Engineer: The target is an AlpA family phage regulatory protein from Enterobacterales, possibly one domain of it: MDIGFTLPEVGLIREKTVLQYIAPVSRSTLWNWRKQGKFPAPCKMGDNTNGYRAKDLREWLAGLEVSGA
The starting antibody Fv, numbered sequentially along each chain, is: VH: QVQLVQSGAEVKKPGSSVKVSCKASGGSFSDYNIHWVRQAPGQGLEWIGRIIPVNGNTSYNQKFKGRATITADKSTSTAYMELSSLRSEDTAVYYCARGTNRSPYYFAYWGQGTLVTVSS VL: QIQLTQSPSSLSASVGDRVTITCSASSSTYYAYWYQQKPGKAPKAWIYYTDELASGVPSRFSGSGSGTDYTLTISSLQPEDFATYYCQQLYLGIVTFGGGTKVEIK

The predicted pose of the binder on its target:
Amino acid sequence: MDIGFTLPEVGLIREKTVLQYIAPVSRSTLWNWRKQGKFPAPCKMGDNTNGYRAKDLREWLAGLEVSGA
Amino acid sequence: QVQLVQSGAEVKKPGSSVKVSCKASGGSFSDYNIHWVRQAPGQGLEWIGRIIPVNGNTSYNQKFKGRATITADKSTSTAYMELSSLRSEDTAVYYCARGTNRSPYYFAYWGQGTLVTVSS
Amino acid sequence: QIQLTQSPSSLSASVGDRVTITCSASSSTYYAYWYQQKPGKAPKAWIYYTDELASGVPSRFSGSGSGTDYTLTISSLQPEDFATYYCQQLYLGIVTFGGGTKVEIK
Repeated sequence: MDIGFTLPEVGLIREKTVLQYIAPVSRSTLWNWRKQGKFPAPCKMGDNTNGYRAKDLREWLAGLEVSGA
Repeated sequence: QVQLVQSGAEVKKPGSSVKVSCKASGGSFSDYNIHWVRQAPGQGLEWIGRIIPVNGNTSYNQKFKGRATITADKSTSTAYMELSSLRSEDTAVYYCARGTNRSPYYFAYWGQGTLVTVSS
Repeated sequence: QIQLTQSPSSLSASVGDRVTITCSASSSTYYAYWYQQKPGKAPKAWIYYTDELASGVPSRFSGSGSGTDYTLTISSLQPEDFATYYCQQLYLGIVTFGGGTKVEIK
């Protein structure tokens, strides 16, 4: 049983957690998705650290279409 | 500050097509999704579809598939919605709306609306 | 695509009354979004992510709910709150609006 990650209702999610559990793609793919408007913009957590709002990630998940529809 | 300015009112005959424009200013056009929503007289809001201008990707309400075409021109920061095979029940105010770069489905900004009247 | 049932379709209330508007979805969703529209005007963003007020929205407005059932509440109705309120849902990439609730003052 994978007891892995549960997306919290509030807070910030670090990019490495996003890449591992939410959007399992390469870092370069996620960067391209952001530039293409396909993924929410991050918040700055520090000088070189980005985080994503949990609520923005939940909306992104709700926006995913069913393949082949 | 973000503004969405739409083209003017149109009167159309049944069976024709209409193309409404929505010019965005006050922000980066490519960073945001543009949605189209209509409202028939005395009726509620109805989502037509949206476009991601940076790559042209679209999604449509099933009701409008085959009749609605949403496009964008990044060089003029303008989105378009074309509706073909017009019927009298397509008489409505057509709005463009825009979310934020974190919440594309929170329509924080709306155009002024474009009245399209379809009559014989 | 989900169905949204917004209730009531219209209501008449006095200044100072507590007003509650409901939005029920046919499938479980993450958030409700609410818009206020006055006659002849474009809708205005009012509440997003169920309970977050848009900029400039008075604190007498609140939102709540989860799953299939969401509410918008006006704790003490004011004359400027005359409007139609629409809920919105996002499900599998498709946006759906409720039928609207027209709020009138007696």
Where do they meet?

Analyst: The site centres on the target helix bearing K55, D56, R58, E59, A62 and G63, and includes target K35 to A41, R53 and the loop from L64 to V66. All structures and binding effects here are computed, and none is measured.

Engineer: We begin with VL G93Y in CDR-L3, where the glycine makes a backbone hydrogen bond with target A62. What happens?

Analyst: Predicted affinity decreases, so the starting design stays. The variant cannot be placed reliably on the target. Glycine may permit a loop shape or close approach that a side chain hinders.

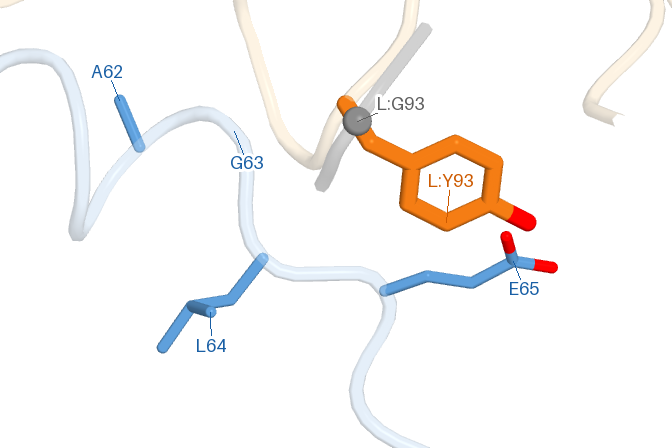
VL G93Y is shown near target A62 to E65, with the old residue gray, the new one orange and the target's residues blue. Only one of the repeated predictions is pictured each time, with dashes for its possible hydrogen bonds; some don't hold up in repeat predictions, and the text doesn't count them.

Engineer: What about VH I52L/R102T? The CDR-H2 isoleucine rests on target G37, while the CDR-H3 arginine contacts target A41, C43 and D56 and hydrogen-bonds to the P42 backbone.

Analyst: The calculation favors the pair, making this the best design so far. Leucine brushes target Q36, G37 and K38, and threonine keeps the A41 and D56 contacts. VH D31 gains packing on target Q36, as does VL Y49 on target D56. The loops may settle better, though this round cannot apportion credit.

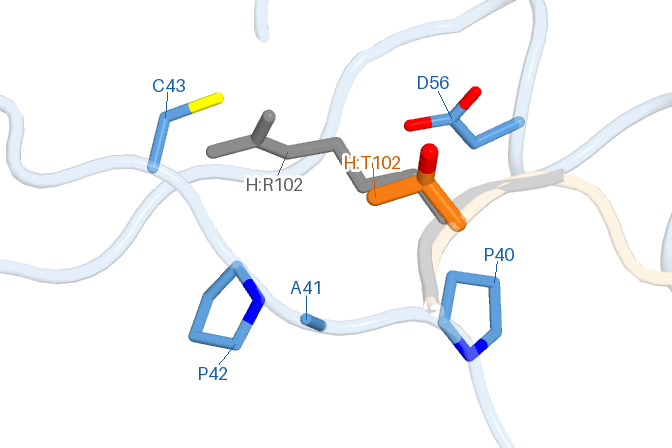
VH R102T is shown with target P40 to C43 and D56.

Engineer: VL Y31 in CDR-L1 lies against target K55 and R58, and VL D51 in CDR-L2 forms a salt bridge with that lysine. How does VL Y31D/D51S fare?

Analyst: Predicted affinity decreases sharply, and no dependable pose emerges. Losing both an aromatic surface and a charge partner around target K55 is a plausible cause.

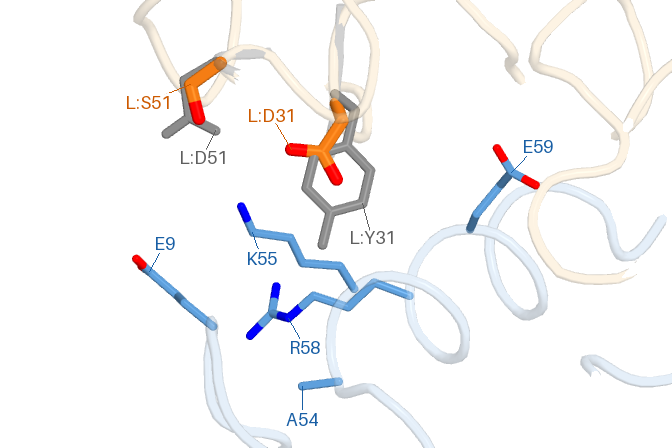
VL Y31D/D51S is overlaid on the earlier pose near target K55 and R58.

Engineer: Consider VH Y105Q with VL L92W. The CDR-H3 tyrosine covers target E59 and G63, its backbone bonding to E59, and the CDR-L3 leucine shares a backbone hydrogen bond with target A62.

Analyst: The combination is strongly disfavored, and its contacts are uncertain. Glutamine may give up useful ring packing, or tryptophan may crowd the end of the helix.

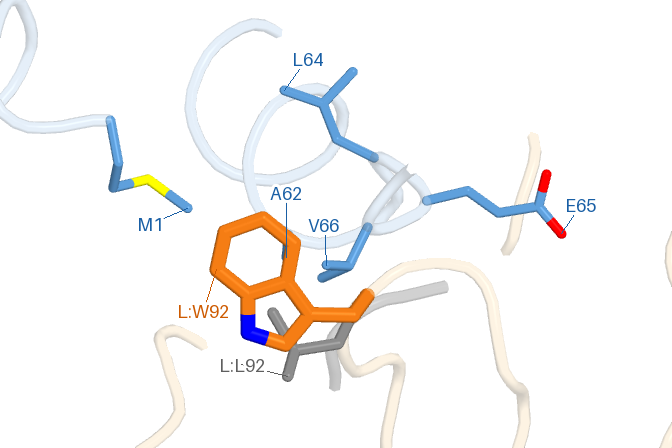
VL L92W is shown near target A62, L64, E65 and V66.

Engineer: VH L52I restores isoleucine where leucine grazes target Q36, G37 and K38. Does the isomer matter?

Analyst: Predicted affinity decreases, so leucine stays, now with evidence of its own. Isoleucine only skims target Q36 and K38, and VH D31 loses its packing on Q36. Branching nearer the backbone may shift how the neighbouring loops sit.

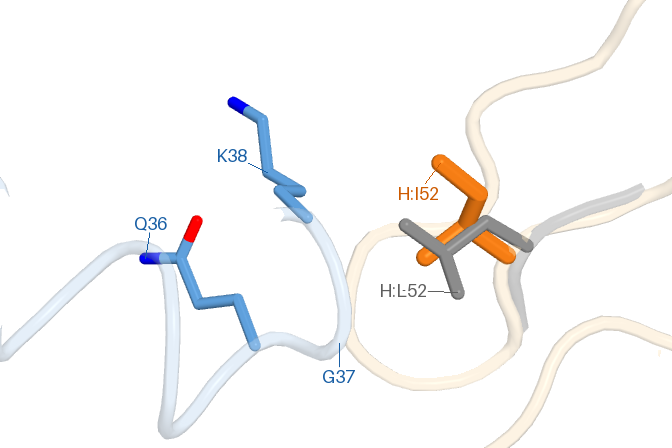
VH L52I is shown beside target Q36, G37 and K38.

Engineer: And VL Y31W/G93Y, changing the tyrosine on target K55 and R58 and the glycine bonded to target A62?

Analyst: There is a large decrease in predicted affinity, with no trustworthy pose. VL G93Y is already disfavored alone in the starting design, so the tryptophan's share is unclear.

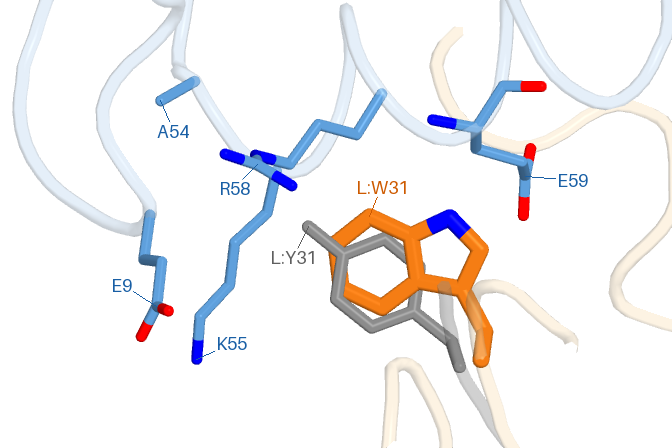
VL Y31W is overlaid on the earlier pose near target K55, R58 and E59.

Engineer: VL Y30W/G93T changes that glycine along with the CDR-L1 tyrosine resting on target R58 and A62. What follows?

Analyst: The calculation strongly disfavors it and leaves the binding geometry unresolved. Threonine may disturb the glycine's loop, although the larger ring could also contribute.

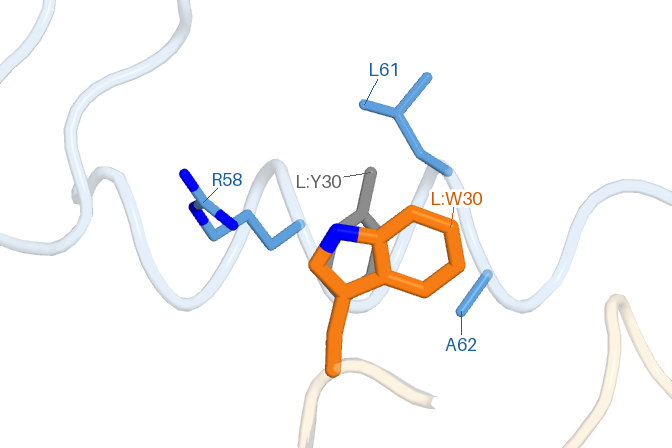
VL Y30W is overlaid on the earlier pose near target R58, L61 and A62.

Engineer: VL Y33 in CDR-L1 hydrogen-bonds to target E59, and VL L90 in CDR-L3 sits against target A62 and G63. What does VL Y33R/L90Y do?

Analyst: Predicted affinity decreases steeply, and the new contacts cannot be assigned. Arginine complements glutamate in charge but may have the wrong geometry, while tyrosine may not fit so near the helix.

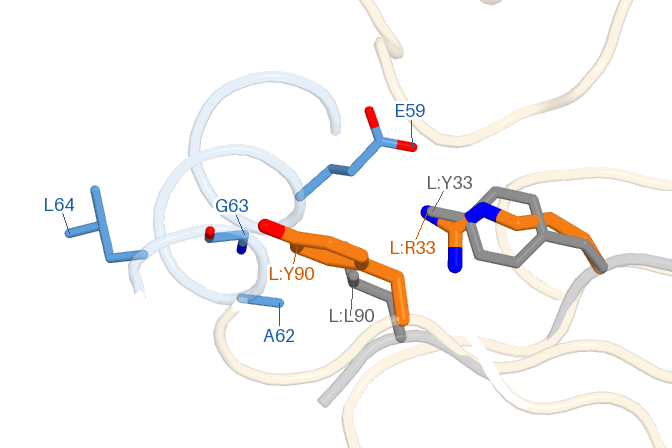
VL Y33R/L90Y is overlaid on the earlier pose near target E59, A62 and G63.

Engineer: How about VL Y30M/L90W? Both original residues touch target A62, with the tyrosine also reaching R58 and the leucine G63.

Analyst: It is heavily disfavored, without a reliable pose. An aromatic replacement for VL L90 may again crowd the helix, but neither round isolates that effect.

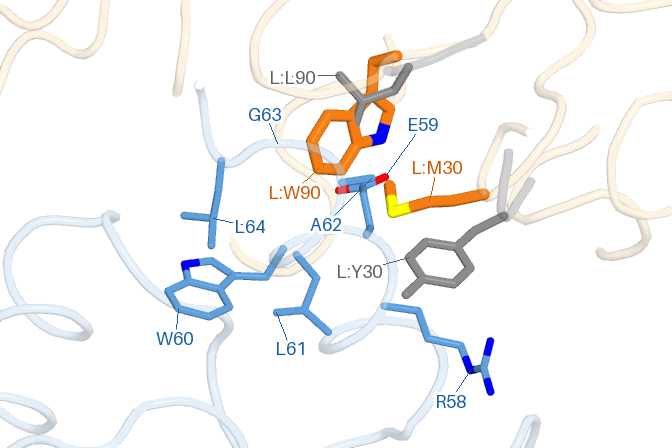
VL Y30M/L90W is overlaid on the earlier pose along target R58 to L64.

Engineer: Take VH S103N with VL Y31F. The CDR-H3 serine hydrogen-bonds to target E59, and the tyrosine leans on target K55 and R58.

Analyst: Predicted affinity decreases greatly, and the placement is uncertain. Asparagine may be too long for the serine's bond, or the tyrosine hydroxyl may matter more than its contacts suggest.

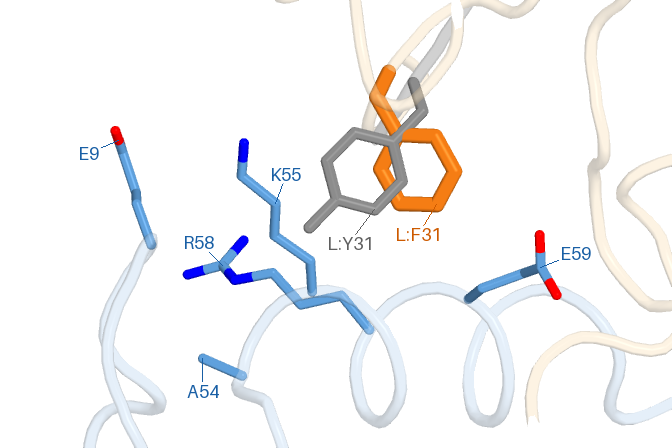
VL Y31F is overlaid on the earlier pose near target K55, R58 and E59.

Engineer: VL Y30A removes the ring lying on target R58 and A62. What is the result?

Analyst: Predicted affinity increases, and this becomes the best design so far. Alanine still touches target R58, while neighbouring VL Y31 gains packing on target E59. Trimming one side chain may let the next settle against the helix.

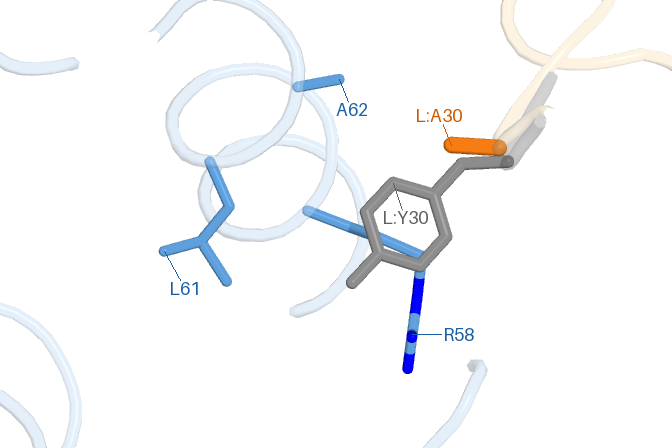
VL Y30A is shown with target R58, L61 and A62.

Engineer: What of VL Y49W in CDR-L2? The tyrosine contacts target K55, D56 and E59 and hydrogen-bonds to D56.

Analyst: This single mutation is strongly disfavored by the calculation, which finds no convincing pose. Tryptophan is bulkier and lacks the hydroxyl, so it probably cannot reproduce both the fit and the bond.

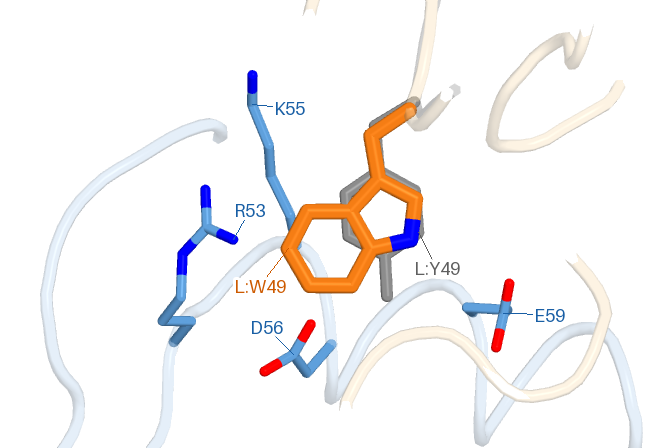
VL Y49W is overlaid on the earlier pose near target R53, K55, D56 and E59.

Engineer: VH T58 in CDR-H2 lightly touches target E65, as VH P104 in CDR-H3 does target E59. How does VH T58K/P104K compare?

Analyst: Predicted affinity is essentially unchanged, so neither mutation is kept. VH K58 has no lasting target contact. VH K104 hydrogen-bonds to the target G37 backbone, the backbones of VH K104 and Y105 bond to target E59, and VL Y33 gains packing there. The cost of burying polar groups or losing proline's rigidity may offset these additions.

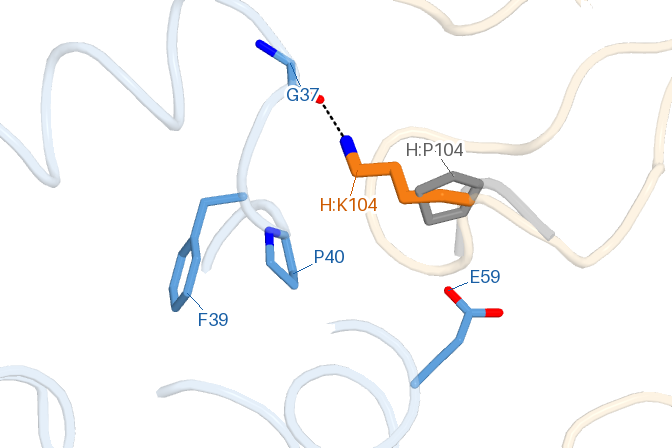
VH P104K is shown with target G37, F39, P40 and E59.

Engineer: And VH Y106W with VL Y31G? The first tyrosine, in CDR-H3, just reaches target E59, while the second spans target K55, R58 and E59.

Analyst: Predicted affinity decreases markedly, with no settled pose. Glycine removes a broad packing surface and may loosen CDR-L1, though the tryptophan could share responsibility.

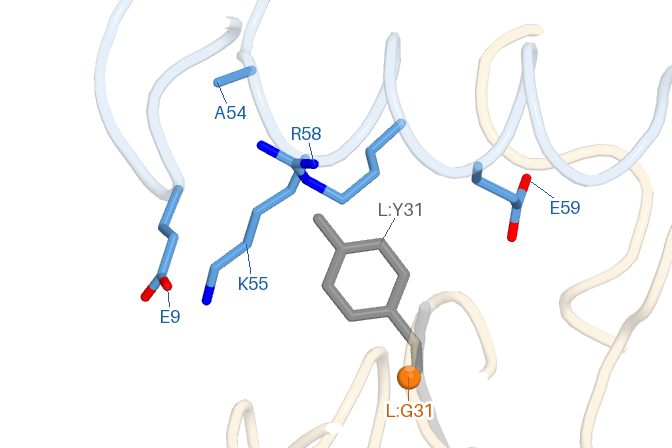
VL Y31G is overlaid on the earlier pose near target K55, R58 and E59.

Engineer: VL Y31F/D51H alters the same VL tyrosine and the aspartate paired with target K55. What does the calculation say?

Analyst: It strongly disfavors the pair and cannot place it with confidence. Histidine probably forfeits the salt bridge. VL Y31F appears in two disfavored pairs, which casts suspicion on removing the hydroxyl without settling the matter.

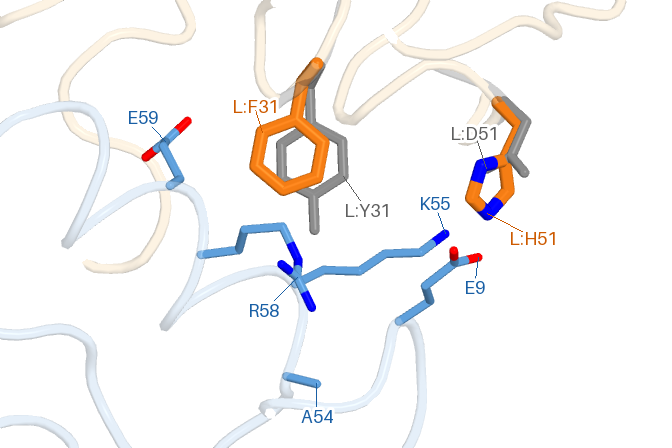
VL Y31F/D51H is overlaid on the earlier pose near target K55, R58 and E59.

Engineer: In CDR-H2, VH S59 hydrogen-bonds to target E65. What happens with VH S59N?

Analyst: Predicted affinity holds about level, and serine stays. Asparagine keeps the bond and adds packing on target E65, suggesting that either small polar residue serves.

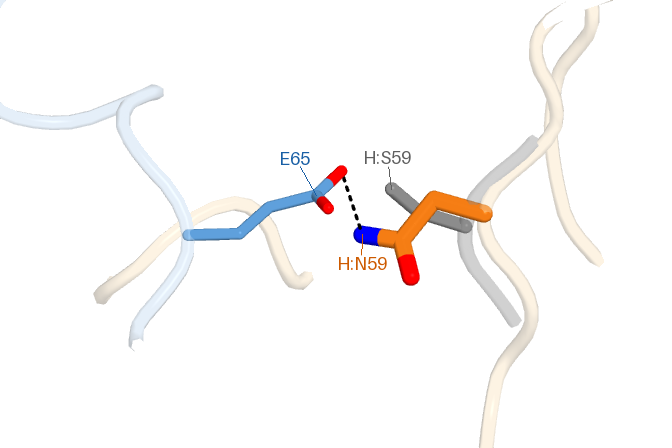
VH S59N is shown beside target E65.

Engineer: How does VL A30L fare, where alanine touches target R58?

Analyst: Predicted affinity decreases sharply, so alanine remains. Leucine also touches target R58, so the contacts do not explain the loss. Its branched shape may suit the loop poorly.

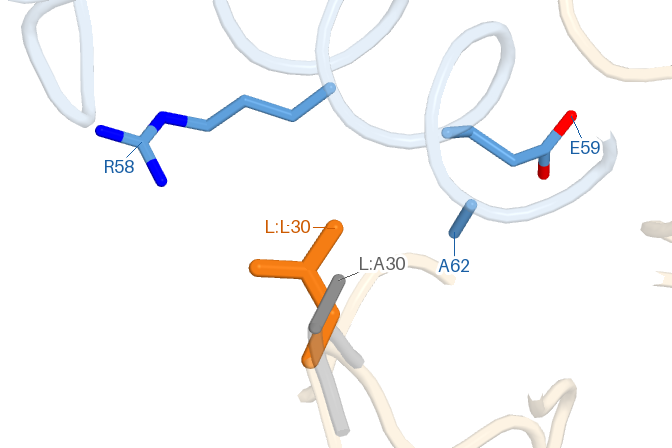
VL A30L is shown with target R58, E59 and A62.

Engineer: VH D31 in CDR-H1 rests on target Q36, and VH N55 in CDR-H2 grazes target K38. What about VH D31T/N55D?

Analyst: The pair is favored and gives the best design so far. Threonine keeps the Q36 contact, while VH D55 packs against target K38 and forms a salt bridge with it. That charge pairing is a likely contributor, although the two mutations are not separated.

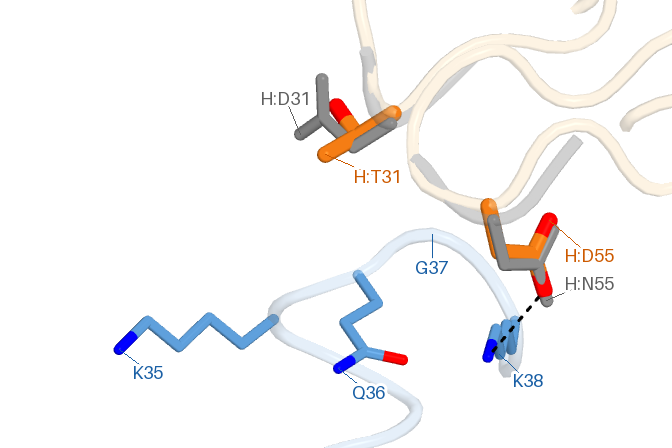
VH D31T/N55D is shown with target K35 to K38.

Engineer: Which design ranks highest overall?

Analyst: The one carrying VH D31T/I52L/N55D/R102T and VL Y30A, with a confidently modelled interface and predicted affinity far above the start: VH: QVQLVQSGAEVKKPGSSVKVSCKASGGSFSTYNIHWVRQAPGQGLEWIGRILPVDGNTSYNQKFKGRATITADKSTSTAYMELSSLRSEDTAVYYCARGTNTSPYYFAYWGQGTLVTVSS VL: QIQLTQSPSSLSASVGDRVTITCSASSSTAYAYWYQQKPGKAPKAWIYYTDELASGVPSRFSGSGSGTDYTLTISSLQPEDFATYYCQQLYLGIVTFGGGTKVEIK

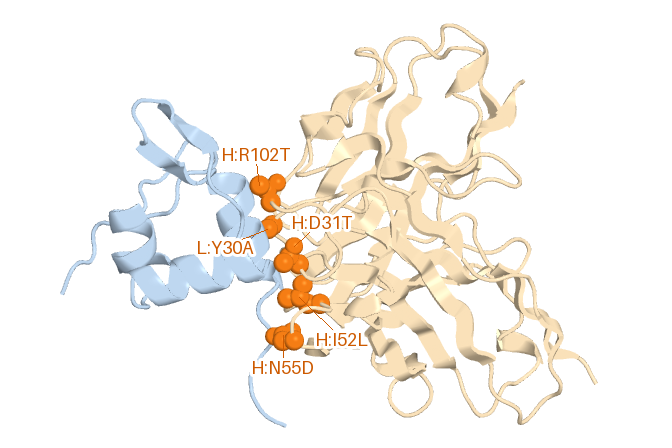
The whole final complex is shown with the target pale blue, the binder pale orange and side chains differing from the start as orange spheres.

Engineer: What does this target want from a binder?

Analyst: The predictions favor closely fitted partners along its helix. VH S103 and VL Y33 offer hydroxyls to target E59, VL Y49 bonds to target D56, and VL Y31 and VH Y105 supply aromatic packing. VL L90 lies against target A62 and G63, while the backbones of VL L92 and G93 bond to A62.

They also favor acids facing the target's basic residues: VL D51 and E52 at target K55, with VL E52 also reaching target R53, and VH D55 at target K38. Leucine is preferred at VH 52 and alanine at VL 30, and VH 59 accepts serine or asparagine. The threonines at VH 31 and 102 are supported only in combination.

The calculation argues against tryptophan at VL 49, leucine at VL 30 and tyrosine at VL 93. Paired mutations also suggest, less firmly, leaving VL Y31 and D51 intact and keeping aromatic bulk out of VL 90.